User: How does a binder suit a site where exposed leucine and methionine lie among acidic side chains and open loop backbone? The target is methylated-DNA--protein-cysteine methyltransferase from Bacillota, and the binder is an 83-residue miniprotein.

Target: MNFYKRTALVCRQIPVGRVATYGQIALLCGKPKNARQVGYALGHDLAGDVPAHRVVNASGILSGAAAFETPDLQKLMLEQEGVRVNRTERGLQVDLKKDGWKNTMEDALWLRNEFEVRGI

Starting binder: MKKEEEEILKLLDEAEEEVADKYKRRVQIQKEVIRLFFKLGGKPKHAKRIAYALRELRAAVESPKAKELIQQVIDILEKIAAQ

The predicted pose of the binder on its target:
């Protein structure tokens, strides 16, 4: 099992204009306790060519773990896709209820099949 | 770096003229992304992330000329990302 390749595949499923949390990515990878490893993979470019700007923390905060040392760059990339980013006391924040990726059971099953077919 | 930034912004200006109105705001914001990218030192990992987003914008726009202009920006960013 290749966690970094799984992380990459799951990230590429996040629709344009939606965001996912590190925990959501980890869950879809089959490793629900490994949200921090998702952040590590994205921050160290271990997942390769993915829409890392669409990944935020559990509160919707742009924490920088998604390979953006300054959240201002991530904010602009999300705004380009129509995701509203608000400045709050906790930092730059998206509304997960409005813009969170609401993956379906079909998304999860498709991913599980793809992991097996690709040997990852 | 100043020459790469100027060339990219010129290409995006031209792309903005070519895209349908619903894409003009996205292209305008992409110019802001480019300005911030170079202000932060034009790092390869940022270039890779920006190129990814531009490939999706390229796929969404309809004008073949806009697609070509956006692809030229992608090519420059991918060269930076390879550093």
């Amino acid at each position: 099992m290749n966690f970094y390749k799984r992380t990459a595949l799951v990230c590429r499923q996040i629709p344009v204009g939606r965001v996912a949390t590190y925990g959501q990515i980890a869950l879809l990878c089959g490793k629900p306790k490994n949200a921090r490893q998702v952040g590590y993979a994205l921050g160290h470019d271990l997942a390769g060519d993915v829409p890392a700007h669409r990944v935020v923390n559990a509160s919707g905060i742009l924490s920088g773990a998604a390979a953006f040392e300054t959240p201002d760059l991530q904010k602009l990339m999300l705004e380009q896709e129509g995701v509203r980013v608000n400045r709050t006391e906790r930092g730059l924040q998206v509304d997960l209820k409005k813009d969170g990726w609401k993956n379906t059971m079909e998304d999860a099953l498709w991913l599980r099949n793809e992991f097996e077919v690709r040997g990852i | 770096m100043k020459k790469e930034e100027e060339e990219i912004l010129k290409l995006l200006d031209e792309a903005e003229e070519e895209v349908a109105d619903k894409y003009k705001r996205r292209v305008q914001i992409q110019k802001e992304v480019i300005r911030l990218f170079f202000k932060l030192g034009g790092k390869p990992k940022h270039a890779k992330r920006i190129a990814y987003a531009l490939r999706e914008l390229r796929a969404a726009v309809e004008s073949p000329k806009a697609k070509e202009l956006i692809q030229q920006v992608i090519d420059i960013l991918e060269k930076i990302a390879a550093q």

Model: It has to cover nonpolar surface while finding partners for the polar groups it hides from water. All structures and binding effects here are computed, and none has been checked by experiment. Each variant is compared with the parent, the best design so far, and its edits carry forward only if it ranks higher.

User: What does R to Q at position 55 do?

Model: R55, on binder helix 3, forms a salt bridge with target D49. The variant ranks lower. It has no reliable predicted placement, perhaps because neutral glutamine cannot replace the charge pairing.

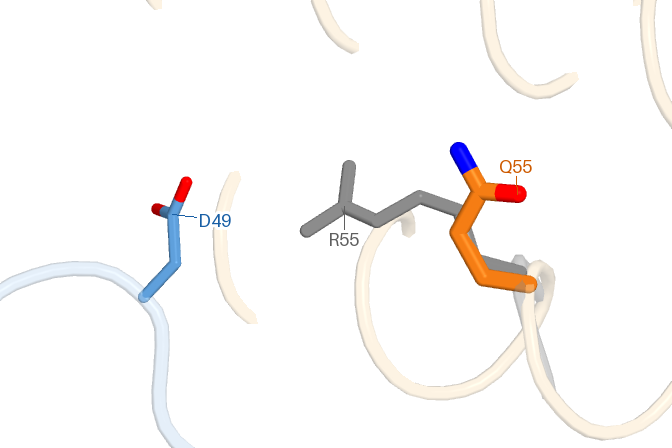
R to Q at position 55 beside target D49, with the old side chain gray, the new one orange and target residues blue. In every panel, a dashed line is a polar contact in that particular model; the text counts only contacts that most of the models share.

User: And V to Y at position 33?

Model: V33, on helix 2, rests against target L76 and M77. The edit is expected to hurt badly. The binder's position becomes uncertain, which suggests too little room for the ring.

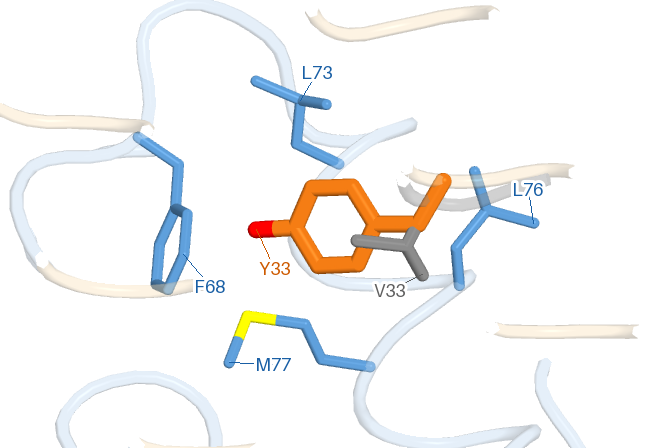
V to Y at position 33, with target F68, L73, L76 and M77.

User: What about Q to S at position 30 with R to H at position 49?

Model: Q30, on helix 2, grazes target Q80. R49, on helix 3, pairs with target D45, hydrogen-bonds to the target's L42 and G48 backbone, and touches its A52 and F68. The ranking hardly moves. S30 hydrogen-bonds to Q80, while binder H49 and H46 both meet F68, so new contacts may offset the losses.

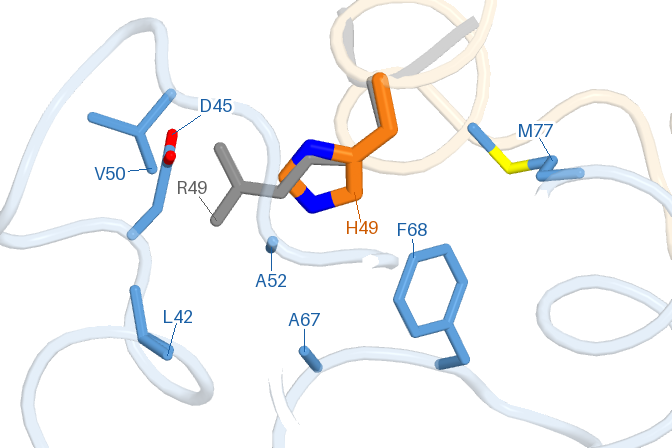
R to H at position 49, with target L42, D45, A52 and F68.

User: K to E at position 22 with R to A at position 26?

Model: On helix 2, K22 has no lasting target contact, while R26 lies against target Q80 and bonds to its backbone. This variant ranks far higher and becomes the parent. E22 stays free and A26 still meets Q80. Binder H46 gains a bond to the target's A67 backbone, and binder E56 leaves target V16. These contacts do not readily explain so large a gain.

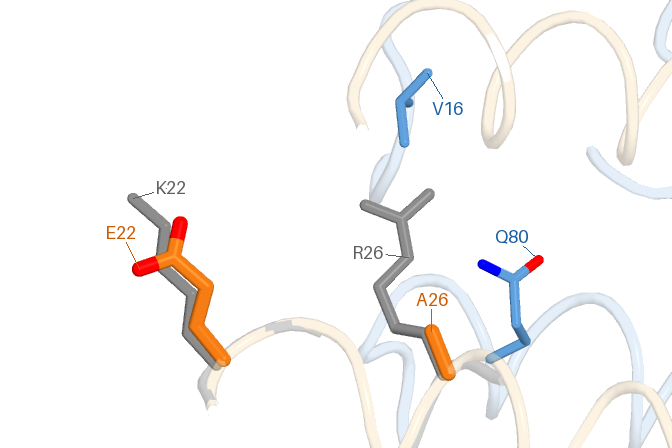
K to E at position 22 and R to A at position 26, with target V16 and Q80.

User: What if A goes back to R at position 26?

Model: A26 touches target Q80, and restoring arginine is expected to hurt. R26 also touches Q80, but binder H46 loses its new bond. Since E22 remains, alanine appears to contribute in this parent.

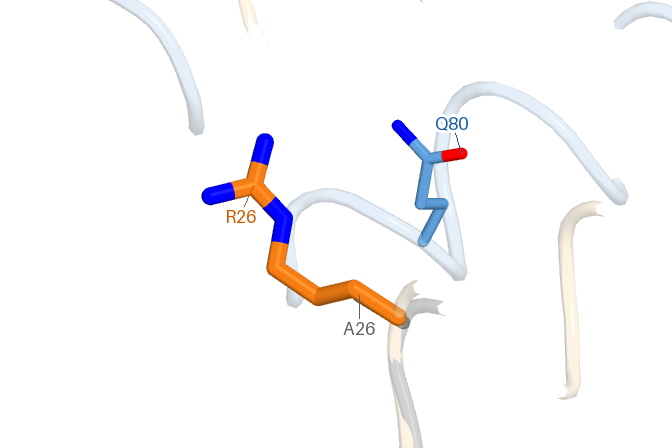
A to R at position 26, beside target Q80.

User: And K to Y at position 48?

Model: K48, on helix 3, lies against target D45 and D49, forming a salt bridge with D45. Tyrosine ranks far lower. No dependable binding arrangement emerges, possibly because a bulky, rigid ring fits poorly against this acidic loop.

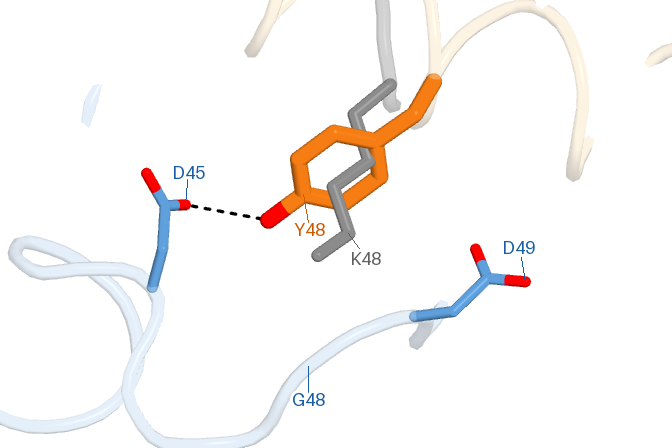
K to Y at position 48, with target D45, G48 and D49.

User: How does L to F at position 57 fare?

Model: L57, on helix 3, only brushes target Q80. Phenylalanine ranks higher and is carried forward. Its own contact is just as faint, but binder Q30 settles against Q80, while binder H46 loses its bond to target A67. The benefit may be indirect, through packing within the binder.

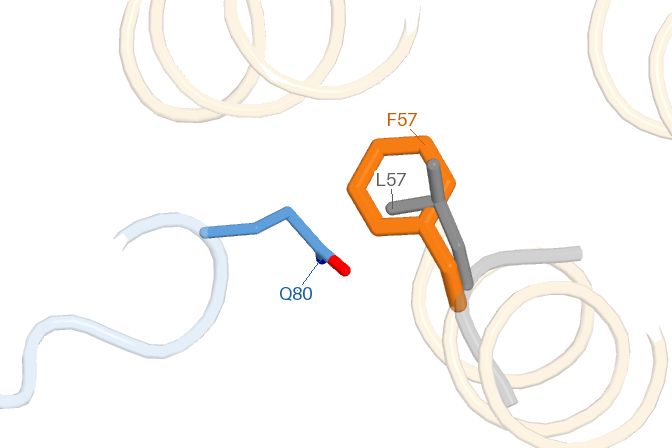
L to F at position 57, beside target Q80.

User: What happens with A to Q at position 53?

Model: A53, on helix 3, scarcely reaches target H53, M77 and Q80. The edit is expected to help, and it joins the parent. Glutamine presses against all three and hydrogen-bonds to the target's Q80, E81 and M77 backbone. Binder Q30 also gains a bond to Q80, and binder L40 meets target L73. The longer side chain probably fills a gap while satisfying the polar groups around it.

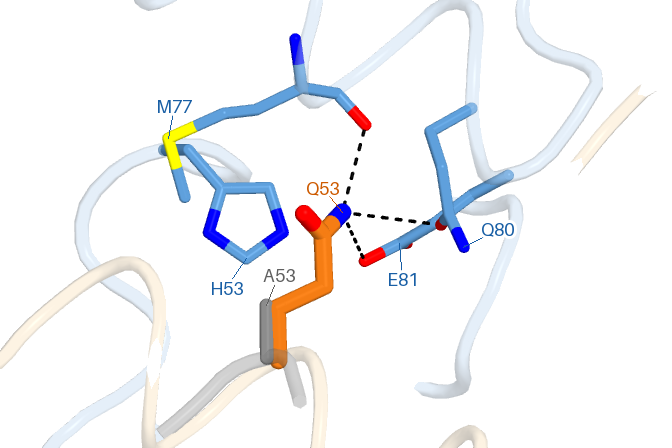
A to Q at position 53, with target H53, M77, Q80 and E81.

User: I to V at position 29?

Model: I29, on helix 2, covers target L76, E79 and Q80. The variant ranks level with the parent. Valine keeps E79 and Q80 but gives up L76, which may matter little because other binder residues cover that leucine.

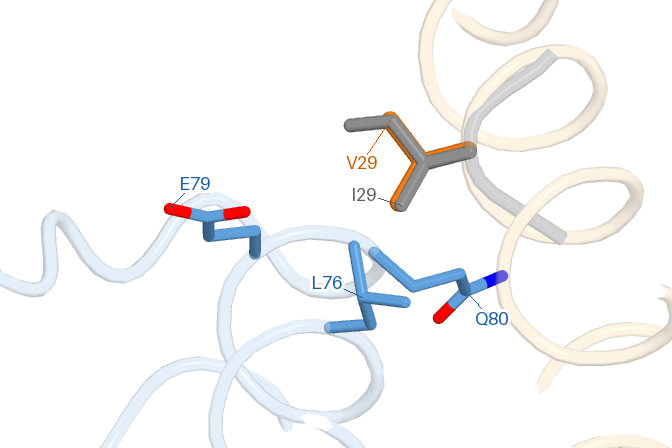
I to V at position 29, with target L76, E79 and Q80.

User: What about E to R at position 32 with I to V at position 50?

Model: E32, on helix 2, leans on target L76, and I50, on helix 3, on target M77. Together the edits are expected to make little difference. Both contacts persist, though R32 sits near the like charge of target K75. Binder R49 loses its links to target D45 and G48, and binder K43 no longer rests on target E69. Preserving the nonpolar contacts may be enough here.

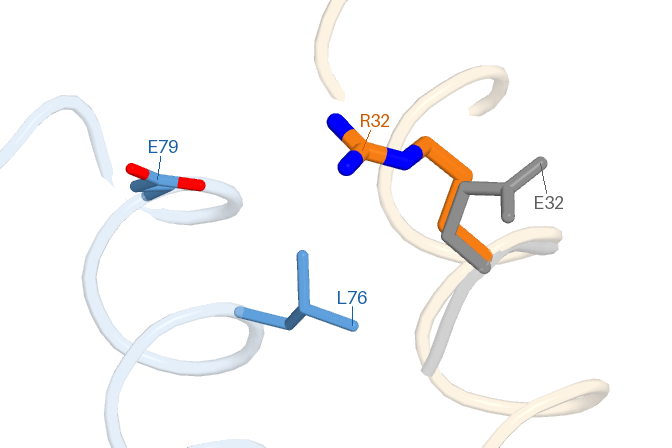
E to R at position 32, with target L76 and E79.

User: And Q to L at position 30 with H to F at position 46?

Model: Q30 touches and hydrogen-bonds to target Q80, while H46, on helix 3, meets target E69 and L73. The ranking is essentially unchanged. L30 still touches Q80, F46 keeps L73, and binder K45 bonds to the target's G43 backbone. Binder K43 and R49 lose the same contacts as in the previous variant, suggesting that some polar links are dispensable.

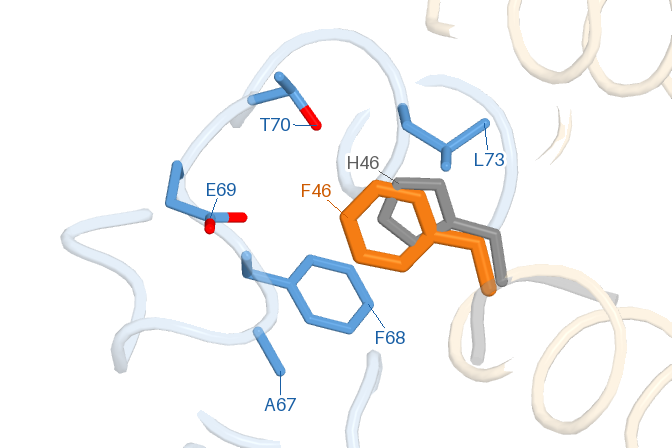
H to F at position 46, with target F68, E69 and L73.

User: How about Q to S at position 30 with Y to R at position 52?

Model: Q30 bonds to target Q80, and Y52, on helix 3, spreads over target R12, D49, V50 and P51. The pair is expected to hurt severely. The modeled binder finds no convincing placement. Losing the aromatic cover is the likelier cause, since S30 is tolerated in an earlier pairing, but neither edit is tested alone.

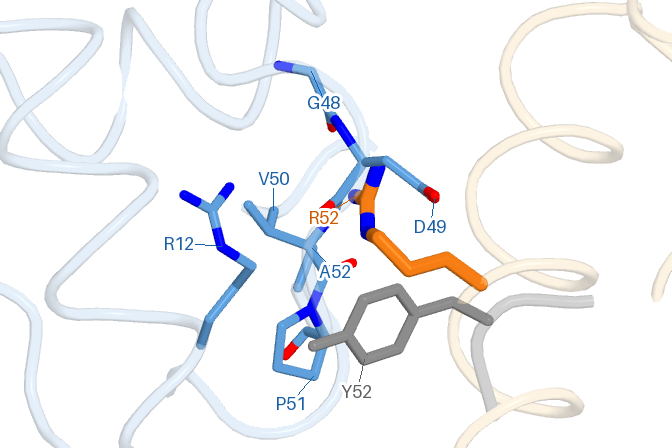
Y to R at position 52, laid onto the parent's pose, with target R12, D49, V50 and P51.

User: What does Q to N at position 53 do?

Model: Q53 contacts target H53, M77 and Q80, with hydrogen bonds to M77, Q80 and E81. Asparagine ranks far lower. It still touches M77 and bonds to Q80 and E81, but loses the M77 backbone bond and the packing against H53 and Q80. Binder L40 also leaves target L73. Being one carbon shorter, it probably cannot fill the space.

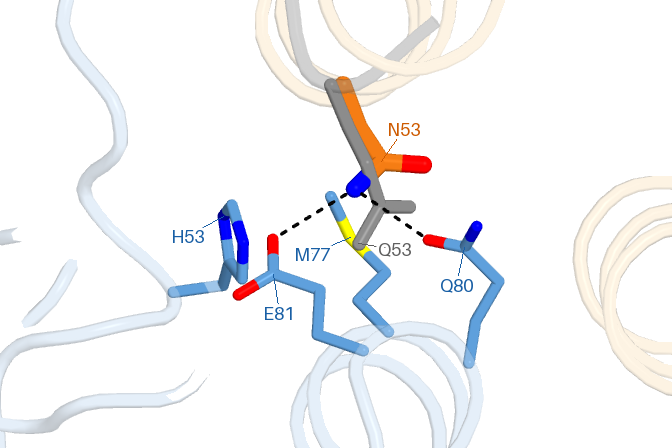
Q to N at position 53, with target H53, M77, Q80 and E81.

User: H to Y at position 46?

Model: H46 sits against target E69 and L73. The edit is expected to be neutral. Tyrosine touches target F68 and L73 and bonds to the E69 backbone, but binder Q30 loses its bond to target Q80 and binder K43 its packing on E69. Gains and losses may cancel.

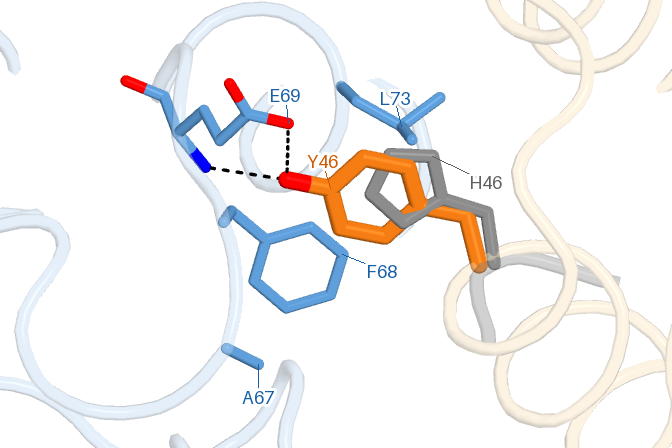
H to Y at position 46, with target A67, F68, E69 and L73.

User: And E to Y at position 32?

Model: E32 rests on target L76. This variant ranks about the same as the parent. Tyrosine keeps that contact, binder K45 pairs with target E69, and binder E56 leaves target V16. Glutamate, arginine and tyrosine all seem to offer L76 enough nonpolar surface, whatever their charge.

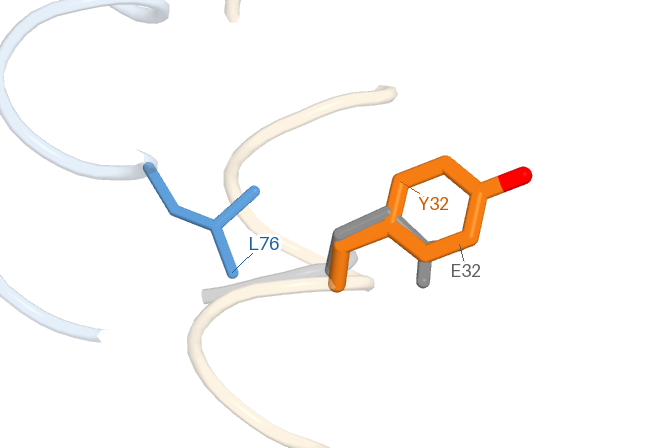
E to Y at position 32, beside target L76.

User: What about K to L at position 48?

Model: K48 pairs with target D45 and now lies along target G48 and D49. Leucine is expected neither to help nor to hurt. It only skims D49, and binder Q53 loses touch with target H53. The salt bridge thus looks optional, so tyrosine's poor showing here more likely reflects its shape than the missing charge.

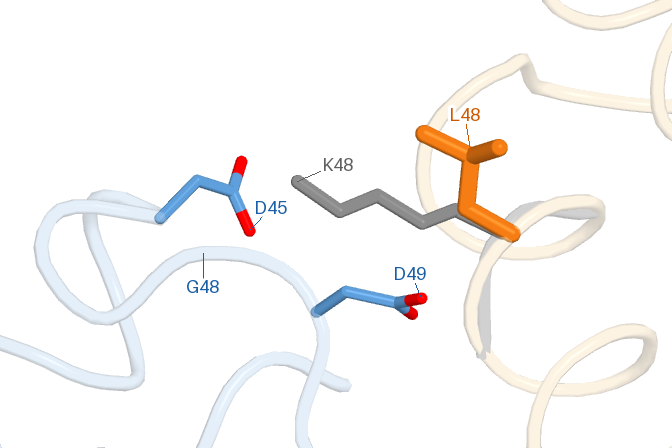
K to L at position 48, with target D45, G48 and D49.

User: How does A to Q at position 26 fare?

Model: In this parent, A26 makes only glancing contact with target Q80. The ranking holds steady. Glutamine lies against Q80 and bonds to its backbone, a gain perhaps balanced by binder K48 leaving target G48 and binder Q53 leaving target H53.

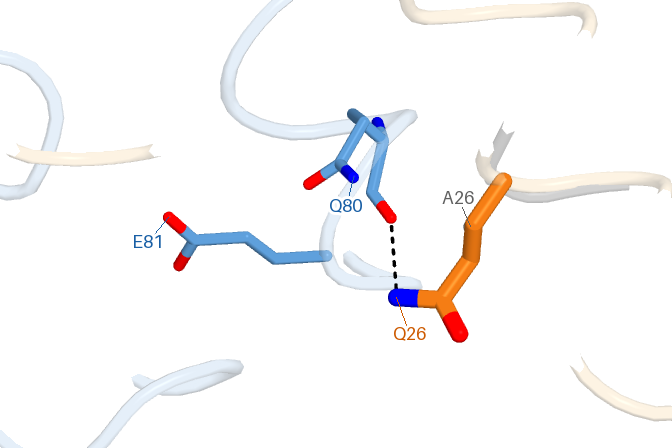
A to Q at position 26, with target Q80 and E81.

User: And A to R at position 26 with H to Y at position 46?

Model: A26 grazes target Q80, and H46 meets target E69 and L73. The variant ranks alongside the parent. R26 bonds to both the side chain and backbone of Q80, while Y46 touches target F68 and L73 and bonds to the E69 backbone. Binder K45 pairs with E69 as binder K43 stops resting on it. Arginine's earlier cost is not evident, so it may depend on the surrounding residues.

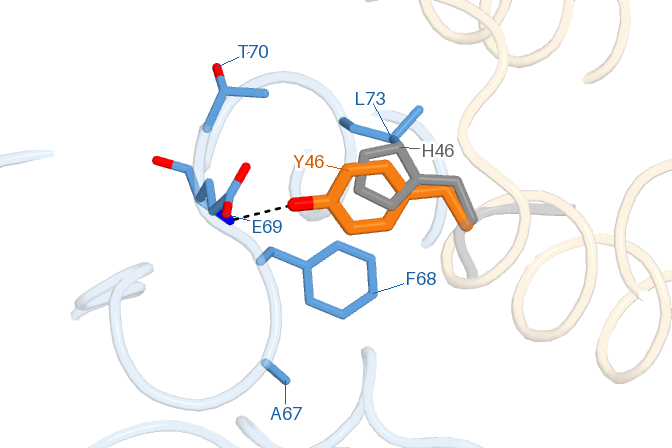
H to Y at position 46, with target F68, E69, T70 and L73.

User: Which design is best overall?

Model: It carries K to E at position 22, R to A at position 26, A to Q at position 53 and L to F at position 57. It ranks far higher than the start, and its interface is predicted with confidence.

Final binder: MKKEEEEILKLLDEAEEEVADEYKRAVQIQKEVIRLFFKLGGKPKHAKRIAYQLREFRAAVESPKAKELIQQVIDILEKIAAQ

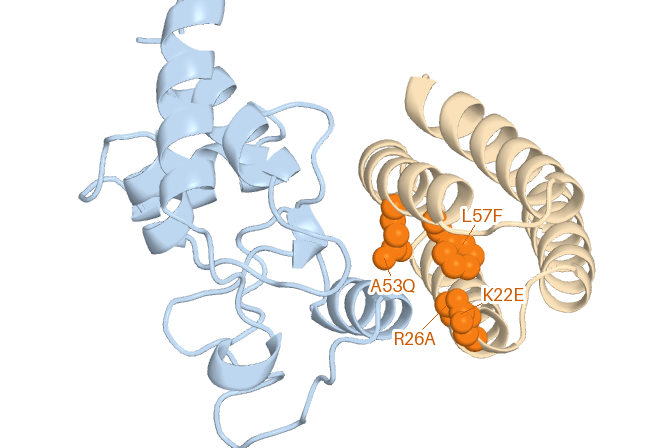
The whole final complex, with the target pale blue, the binder pale orange and the side chains that differ from the start as orange spheres.

User: What does this target want from a binder?

Model: The predictions favor aliphatic side chains at binder positions 29, 33, 36, 40 and 50, along the target helix bearing L73, L76 and M77. Position 33 appears to need a compact one. At position 53 they favor glutamine, long enough to pack and hydrogen-bond among target H53, M77, Q80 and E81. Over the target loop from D49 to P51, they favor a positive R55 and probably an aromatic Y52. At the margin, F57 and the pairing of E22 with A26 are expected to help, for less clear reasons.

Binder positions 30, 32 and 46 tolerate varied chemistry, and extra hydrogen bonds at the rim do not reliably raise the ranking. The predictions argue against tyrosine at position 33 or 48, asparagine at 53, glutamine at 55 and, less certainly, arginine at 52.